# Side-chain swaps in an antibody Fv against a DUF3168 protein

The target was a DUF3168 domain-containing protein from Corynebacterium.

Target sequence: MILSAANEIVTALHEAGIPATIDARNVTAPGCFVTVTDIEAASITWTDFTVQCEVIAVVRDLGGLADLYSLNEIVTDVTAALVQAGIQIDTISTNEQATPPSGGKLPAARFVVSTTVDITQSDSDKEQDNG

Starting Fv, with the heavy and light chains each numbered sequentially: VH: QVQLVQSGAEVKKPGASVKVSCKASGYTFTNYYMNWVRQAPRQGLEWMGMIAEKLGYARYAQKFKDRVTMTRDTSTSTVYMELSSLRSEDTAVYYCARMPRKLNDNKNREYWGQGTLVTVSS VL: DIVMTQTPLSLSVTPGQPASISCRSSESFGDSEDNRLIYWYLHKPGQPPQLLIYLLSNRASGVPDRFSGSGSGTDFTLKISRVEAEDVGVYYCMQSLQVPHTFGGGTKVEIK

Here is the predicted structure of the unmutated complex.
């Protein structure tokens, strides 16, 4: 249930044509890595939780080749995909670097997003729980 | 019950623009991406781009990026594809298509418009 | 851009016999999640393309169970267990891993 937040984000990115994974070993450039970073109780009953996730968007380092996917482009595309899917973006940090397993340091951006999960409810009911 | 109805065939001269419409009905228009795909005579299918129905944000194939604009009007549930600086090579049938979403627990159906023939001739 | 290469370019099949169509990508799709971003279409003249398989192996609504999709990495396959007369047309694979989405070059299926 709680890990479904990361999968929801990956699905939203895939629908927008953006490569994405929850497994750091599978990160491609251009592409996104999504992970759960924090889980906090959102209610006294311990049935609602705030799940914080990160989306790390990476691009290839420019070597003068045409058609390379720029960091500005991936930031715009990821933002649009998340907003289209109704996923709230808390912060965007640009000018980061990431080191995927197969590609040295690459330009990156980090998105912090949050959602609320009610562990007593089905996914069809979750639009009611953000109060 | 979902329908995608496209505007009629057009004949254009080189250098002109064409704007093809795709009117959607039978679903919540803002929940999907609308894709545009074309097929030139005796050629395969070619993806041109897509537009997020809710946000109106479009992503284009690089080949068309300088000449294509995709827009939508949520009040009429209509998507538009405008292609400028037309060349004879742009003669094709143009389709709008709503692809299945991955997020839905139920299998989604795809829907295609009927196609719009655009002929570019001098 | 990811190039999708289909083989064969054309296929003549006796009715009731199996057919197999291959699609190979120019870049490796990642592990299991990215491999699911493969679609198969049938296009008959005078009609819009018809989705057969979405997300690698899921049959679209109304598509008979004689159609199946599979694959991983760079190699993807559409199989028709028993070809019927209504299966005639041009088959296309498509990837949606990244923009631009790209189609294979097509495989024309005919009945002998």
């Amino acid at each position: 249930m709680i890990l479904s937040a990361a999968n929801e984000i990956v699905t939203a990115l895939h629908e927008a044509g953006i490569p994405a994974t929850i497994d750091a070993r599978n990160v491609t450039a251009p592409g996104c890595f999504v992970t759960v970073t924090d889980i906090e109780a959102a209610s006294i009953t311990w049935t609602d939780f705030t799940v914080q996730c990160e989306v790390i968007a990476v691009v290839r380092d420019l070597g003068g080749l045409a058609d390379l996917y720029s960091l500005n482009e991936i930031v715009t595309d990821v933002t649009a995909a998340l907003v289209q899917a109704g996923i709230q973006i808390d912060t965007i940090s640009t000018n980061e670097q990431a080191t995927p397993p197969s590609g040295g340091k690459l330009p990156a951006a980090r998105f912090v997003v949050s959602t609320t999960v009610d562990i007593t409810q089905s996914d069809s009911d979750k639009e009611q729980d953000n109060g | 019950q979902v329908q995608l109805v496209q505007s009629g065939a057009e004949v254009k001269k080189p250098g002109a623009s064409v704007k093809v419409s795709c009117k959607a009905s039978g679903y919540t228009f803002t929940n999907y991406y609308m894709n545009w795909v074309r097929q030139a005579p005796r050629q395969g299918l070619e993806w041109m781009g897509m537009i997020a129905e809710k946000l109106g944000y479009a992503r284009y194939a690089q080949k068309f990026k300088d000449r294509v604009t995709m827009t939508r009007d949520t009040s009429t549930s209509t998507v538009y594809m405008e292609l400028s600086s037309l060349r004879s090579e742009d003669t094709a049938v143009y389709y709008c298509a709503r692809m299945p979403r991955k997020l839905n627990d139920n299998k989604n159906r795809e829907y295609w418009g009927q196609g719009t023939l655009v002929t570019v001739s001098s | 851009d990811i190039v999708m290469t289909q083989t064969p370019l054309s296929l003549s099949v006796t009715p009731g016999q199996p057919a197999s169509i291959s699609c190979r990508s120019s870049e490796s799709f990642g592990d299991s999640e990215d491999n699911r971003l493969i679609y198969w279409y049938l296009h008959k003249p005078g009609q819009p393309p018809q989705l057969l398989i979405y997300l690698l192996s899921n049959r679209a609504s109304g598509v008979p169970d004689r159609f199946s999709g599979s694959g991983s990495g760079t190699d993807f396959t559409l199989k028709i267990s028993r070809v019927e007369a209504e299966d005639v047309g041009v088959y296309y694979c498509m990837q949606s891993l990244q923009v631009p989405h790209t189609f294979g070059g097509g495989t024309k299926v005919e009945i002998k």

All structures and outcomes were computed rather than measured, so every effect on binding is a prediction.

## Light Ser96Tyr

The light Ser96Tyr swap in CDR-L3 was predicted to be strongly deleterious relative to the starting design, the initial baseline. Serine had only grazed target His14 and Gly17, and the mutant could not be placed reliably on the target. A bulky aromatic ring may have needed more room than this position offered.

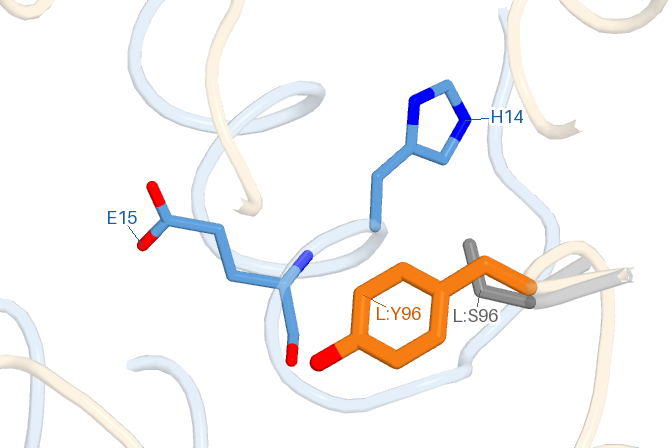
Light Ser96Tyr overlaid on the baseline pose near target His14 and Glu15, with the old side chain gray, the new one orange and target residues blue. Here and below, any dashes link polar atoms that lie close in one sampled model; the text goes by what most predictions agree on, which may be fewer bonds.

## Heavy Tyr33His

Heavy Tyr33His, in CDR-H1, came out far behind in the prediction. The tyrosine had rested against target Glu15, Ala16 and Gln84, bridging two helical segments. No dependable complex emerged with histidine, whose smaller, more polar ring perhaps could not cover the same surface.

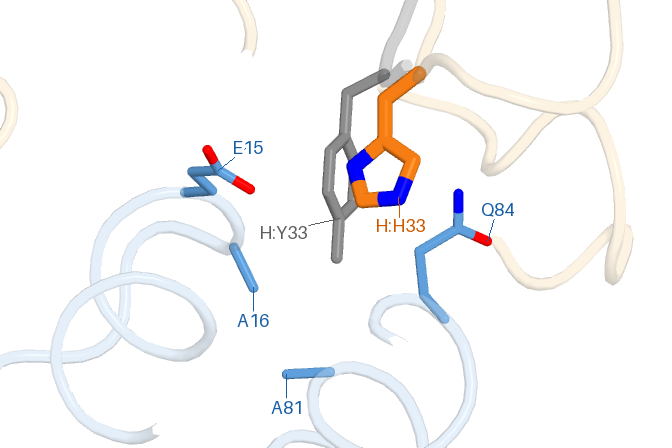
Heavy Tyr33His on the baseline pose, with target Glu15, Ala16, Ala81 and Gln84.

## Heavy Met50Thr

In CDR-H2, heavy Met50Thr underperformed badly in silico. Methionine had lain against target Ala16, a nonpolar partner suited to its flexible thioether side chain. The mutant's placement was uncertain, but short, branched threonine plausibly lacked the reach to keep that contact.

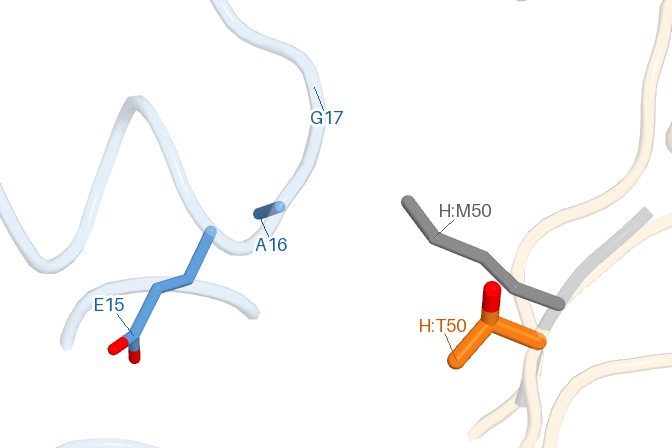
Heavy Met50Thr on the baseline pose, beside target Glu15, Ala16 and Gly17.

## Heavy Arg59Tyr

The predicted effect of heavy Arg59Tyr was strongly negative. This CDR-H2 arginine had hydrogen-bonded to target Tyr69 and the backbone of Ala16 and Gly17, while leaning on Asp77 and forming a salt bridge with it. Tyrosine has neither the positive charge nor the multiple donors of a guanidinium group, which may explain why the mutant found no convincing pose.

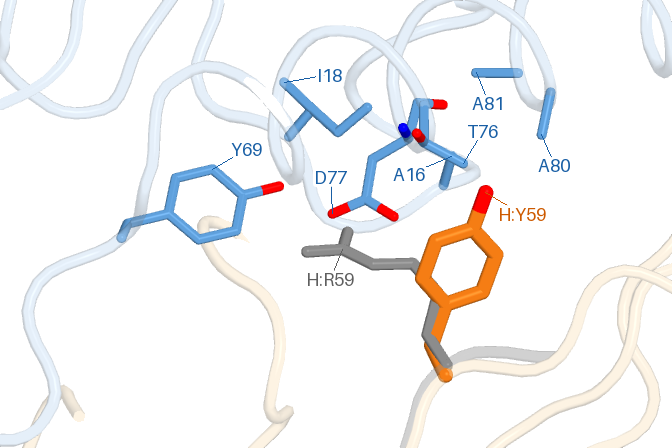
Heavy Arg59Tyr on the baseline pose, among target residues including Ala16, Tyr69 and Asp77.

## Heavy Met50Asn

Heavy Met50Asn fell far behind the baseline in the prediction, and its complex was too uncertain to interpret. Asparagine put a short, polar amide where methionine had met target Ala16. Since an alanine methyl group offers no hydrogen bond, the swap probably gave up nonpolar contact without compensation, much as threonine may have done.

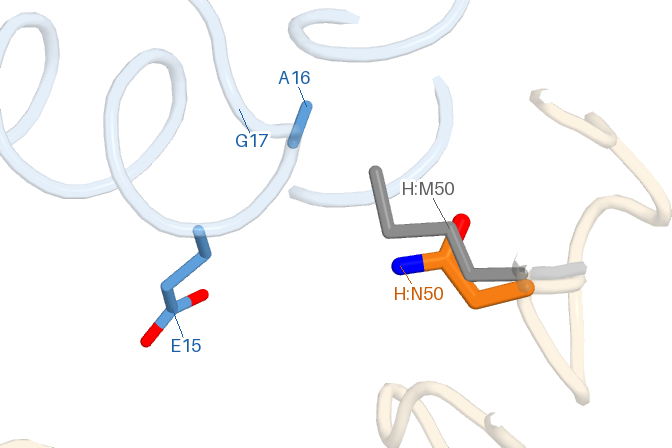
Heavy Met50Asn on the baseline pose, facing target Glu15, Ala16 and Gly17.

## Light Val99Asp

Light Val99Asp, in CDR-L3, was predicted to be highly deleterious. Valine had made only glancing contact with target Ala16 and Gly17, yet the mutant had no reliable binding mode. Neither target residue could balance a negative charge, so the cost of stripping water from a carboxylate was one possible cause.

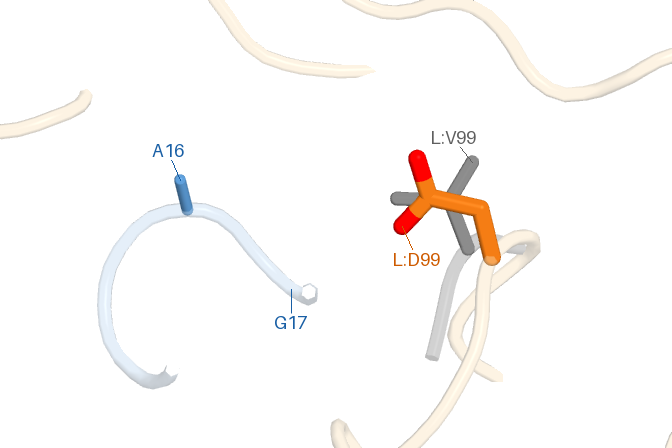
Light Val99Asp on the baseline pose, next to target Ala16 and Gly17.

## Heavy Tyr57Leu

The heavy Tyr57Leu mutant underperformed by a wide margin in silico. The CDR-H2 tyrosine had lain along target Thr76, Asp77 and Ala80 and hydrogen-bonded to Asp77. Leucine kept the hydrophobic character but yielded no trustworthy pose. This suggested that the helix favored a flat ring, a hydroxyl or both, although the swap could not separate the two.

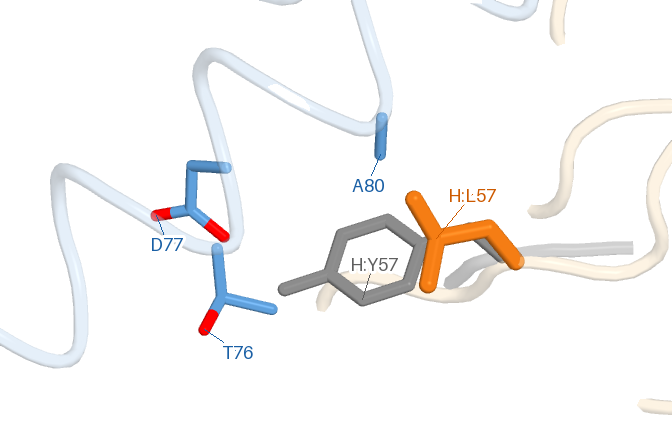
Heavy Tyr57Leu on the baseline pose, alongside target Thr76, Asp77 and Ala80.

## Light Val99Tyr

For light Val99Tyr, the predicted effect was large and negative. The swap introduced a big ring where valine had brushed target Ala16 and Gly17, and the Fv's placement became uncertain. Taken with the aspartate result, this pointed to a site that suited a compact, uncharged side chain.

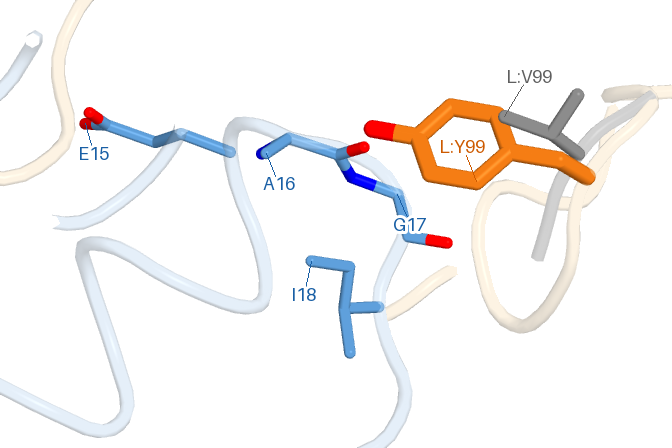
Light Val99Tyr on the baseline pose, with target Glu15 through Ile18.

## Light Leu97Pro

Light Leu97Pro came out far behind in the prediction. Leucine had made a hydrophobic contact with target Pro19, whereas the mutant gave no credible complex. Proline shortens the side chain, removes the backbone NH and restricts the backbone angles, so lost contact and a distorted CDR-L3 were both plausible causes.

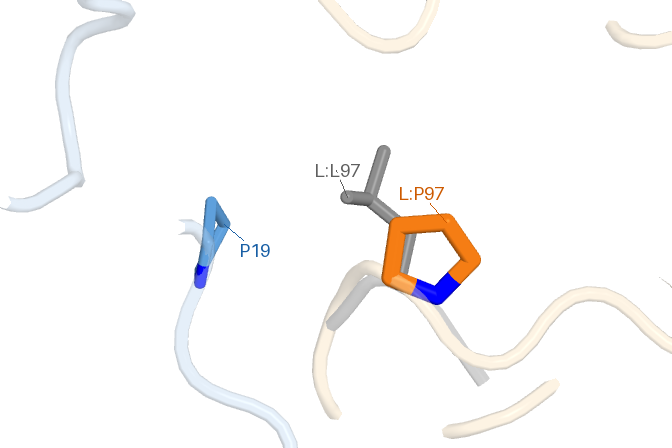
Light Leu97Pro on the baseline pose, opposite target Pro19.

## Light Gly30Leu

Light Gly30Leu, in CDR-L1, was predicted to be beneficial and became the new baseline. Glycine had made no consistent contact with the target, but leucine settled against target Asn26. The neighboring light Asp31 also gained a hydrogen bond to target Thr21. The gain may have come from the added contact surface, from a loop made less flexible by replacing glycine, or from both.

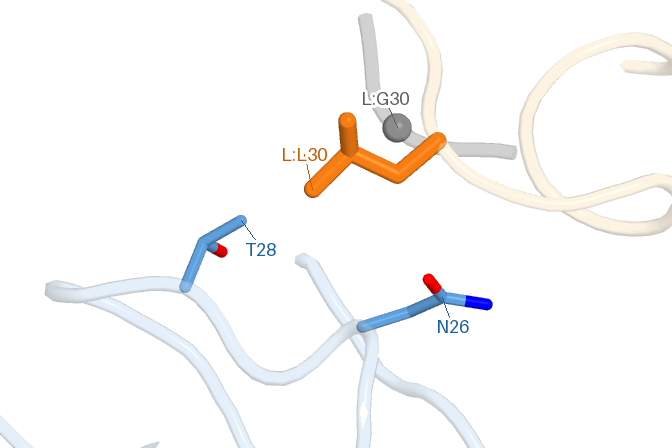
Light Gly30Leu with target Asn26 and Thr28.

## Heavy Tyr32Ile

Heavy Tyr32Ile greatly underperformed the new baseline in silico. The CDR-H1 tyrosine had only skimmed target Gln84, and isoleucine made no steady contact. The pose shifted, however: heavy Tyr33 lost its contact with target Gln84, heavy Arg101 its packing against target Glu15, and heavy Lys65 its salt bridge to target Glu73. The ring may therefore have served mainly to support the surrounding loops.

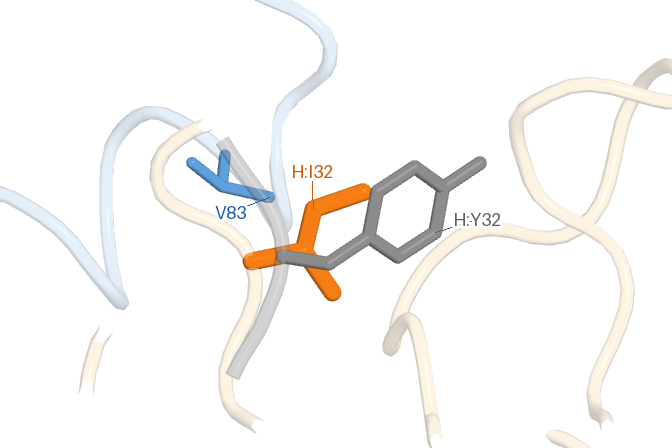
Heavy Tyr32Ile near target Val83, with the baseline Fv overlaid on the mutant pose.

## Heavy Glu53Val

The predicted effect of heavy Glu53Val was positive, and the swap was carried forward. Glutamate had scarcely reached target Gln84, whereas valine hydrogen-bonded to it through the backbone. Heavy Leu55 meanwhile lost its own backbone bond to that glutamine, so the contacts alone did not explain the gain. Removing a charge or adding a branched side chain may have helped CDR-H2 settle around it.

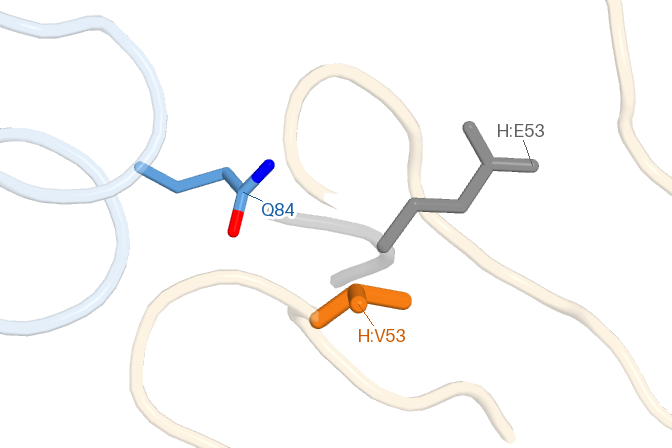
Heavy Glu53Val beside target Gln84.

## Heavy Met50Val

Heavy Met50Val was predicted to be severely deleterious. The Fv moved, and valine touched target Leu68 instead of Ala16. The salt bridges from heavy Lys65 to target Glu73 and from heavy Arg101 to target Glu15 disappeared, as did the contact between light Leu30 and target Asn26. Valine is nonpolar but, like threonine and asparagine, short, so methionine's length and flexibility probably mattered.

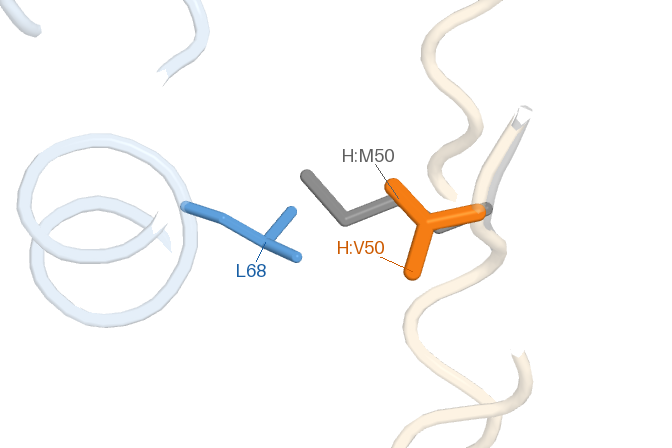
Heavy Met50Val near target Leu68, with the baseline Fv overlaid on the mutant pose.

## Heavy Leu55Val

Heavy Leu55Val outperformed the baseline in silico and was retained. Leucine had contacted target Ala80 and Val83. Valine gave up Ala80, kept Val83 and fitted against Gln84, restoring the backbone hydrogen bond lost with heavy Glu53Val. The shorter side chain plausibly let CDR-H2 sit closer to the glutamine while preserving a hydrophobic contact with the helix.

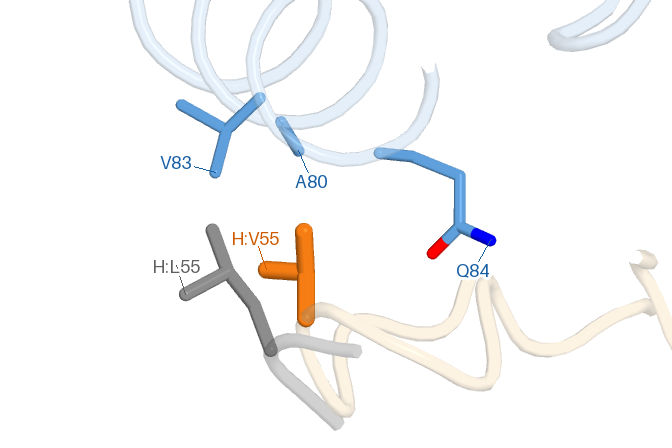
Heavy Leu55Val with target Ala80, Val83 and Gln84.

## Heavy Lys102His

In CDR-H3, heavy Lys102His was predicted to be roughly neutral, leaving the baseline unchanged. Lysine had touched target Thr11, hydrogen-bonded to His14 and used its backbone to bond to Glu15. Histidine kept the backbone bond and rested against His14 and Glu15, while heavy Arg98 gained a hydrogen bond to the backbone of target Gly131. The exchanged contacts either balanced out or mattered little.

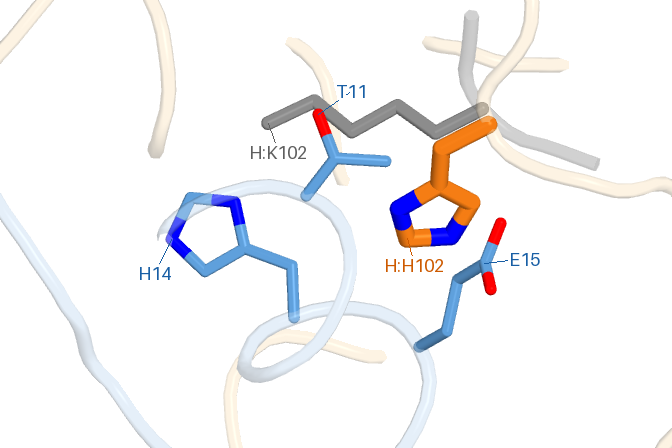
Heavy Lys102His facing target Thr11, His14 and Glu15.

## Heavy Lys102Thr

Heavy Lys102Thr came out about level in the prediction and was not adopted. Threonine lost the contacts with target Thr11 and His14, keeping only the backbone hydrogen bond to Glu15. All three residues tried here shared that bond, which suggested that the main chain mattered more than the side chain or its charge.

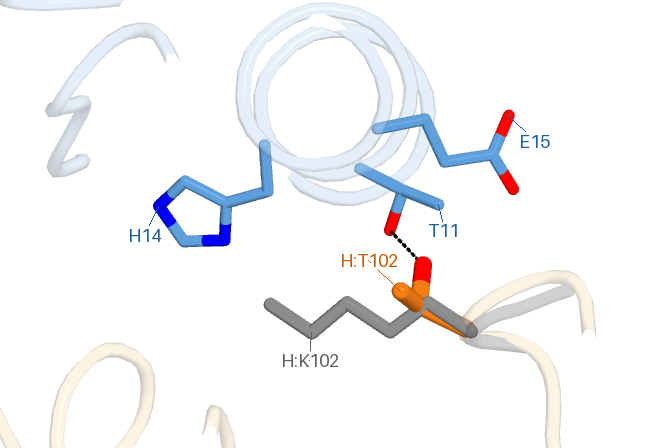
Heavy Lys102Thr beside target Thr11, His14 and Glu15.

## Heavy Lys54Asn

The predicted effect of heavy Lys54Asn was strongly negative. Lysine had lain against target Gln84, bonded to it through its own backbone and also hydrogen-bonded to the glutamine's backbone. The mutant could not be positioned with confidence. Asparagine may have been too short to reproduce this arrangement, or may have favored a different turn in CDR-H2.

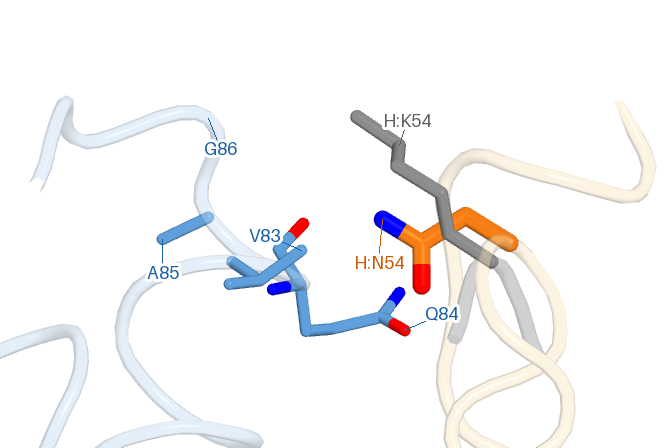
Heavy Lys54Asn on the baseline pose, near target Val83, Gln84, Ala85 and Gly86.

## The final design

The best design combined light Gly30Leu, heavy Glu53Val and heavy Leu55Val, and it came out far ahead of the start in the prediction, with a confidently modeled interface.

Final sequence: VH: QVQLVQSGAEVKKPGASVKVSCKASGYTFTNYYMNWVRQAPRQGLEWMGMIAVKVGYARYAQKFKDRVTMTRDTSTSTVYMELSSLRSEDTAVYYCARMPRKLNDNKNREYWGQGTLVTVSS VL: DIVMTQTPLSLSVTPGQPASISCRSSESFLDSEDNRLIYWYLHKPGQPPQLLIYLLSNRASGVPDRFSGSGSGTDFTLKISRVEAEDVGVYYCMQSLQVPHTFGGGTKVEIK

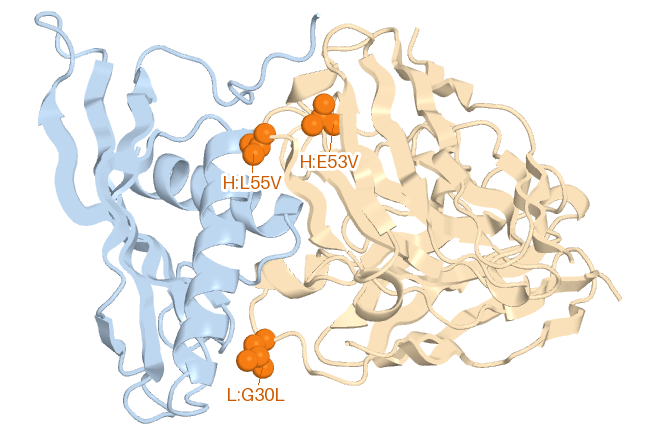
The whole final complex, with the target pale blue, the Fv pale orange and side chains that differ from the start as orange spheres.

## What the target wants from a binder

The predictions favored a heavy chain that wrapped target Gln84 in backbone hydrogen bonds, made by heavy Thr30, Val53, Lys54 and Val55. Valine was preferred to glutamate at heavy 53 and to leucine at heavy 55, with a long lysine kept between them. Target Asp77 was best served by the aromatic hydrogen-bonding group of heavy Tyr57 and the positive charge of heavy Arg59. Around target Ala16, the models favored the large ring of heavy Tyr33 and the long, nonpolar heavy Met50. Salt bridges from heavy Lys65 and Arg101 to target Glu73 and Glu15 were also present, though never tested directly.

On the light chain, the predictions favored leucine at 30 near the target's Asn26 loop, although that direct contact was not evident in the final model. They also favored leucine at light 97 against target Pro19, and small, uncharged residues at light 96 and 99.

The changes predicted to be worth avoiding were shortening heavy Met50 or Lys54, removing the charge of heavy Arg59, replacing the tyrosines at heavy 32, 33 or 57 with smaller residues, and bringing bulk, negative charge or proline to the tested CDR-L3 positions. Sparse contact did not make a position safe to change: heavy Tyr32 was sensitive despite hardly meeting the target, while the better-connected heavy Lys102 tolerated both swaps, each of which preserved its backbone hydrogen bond.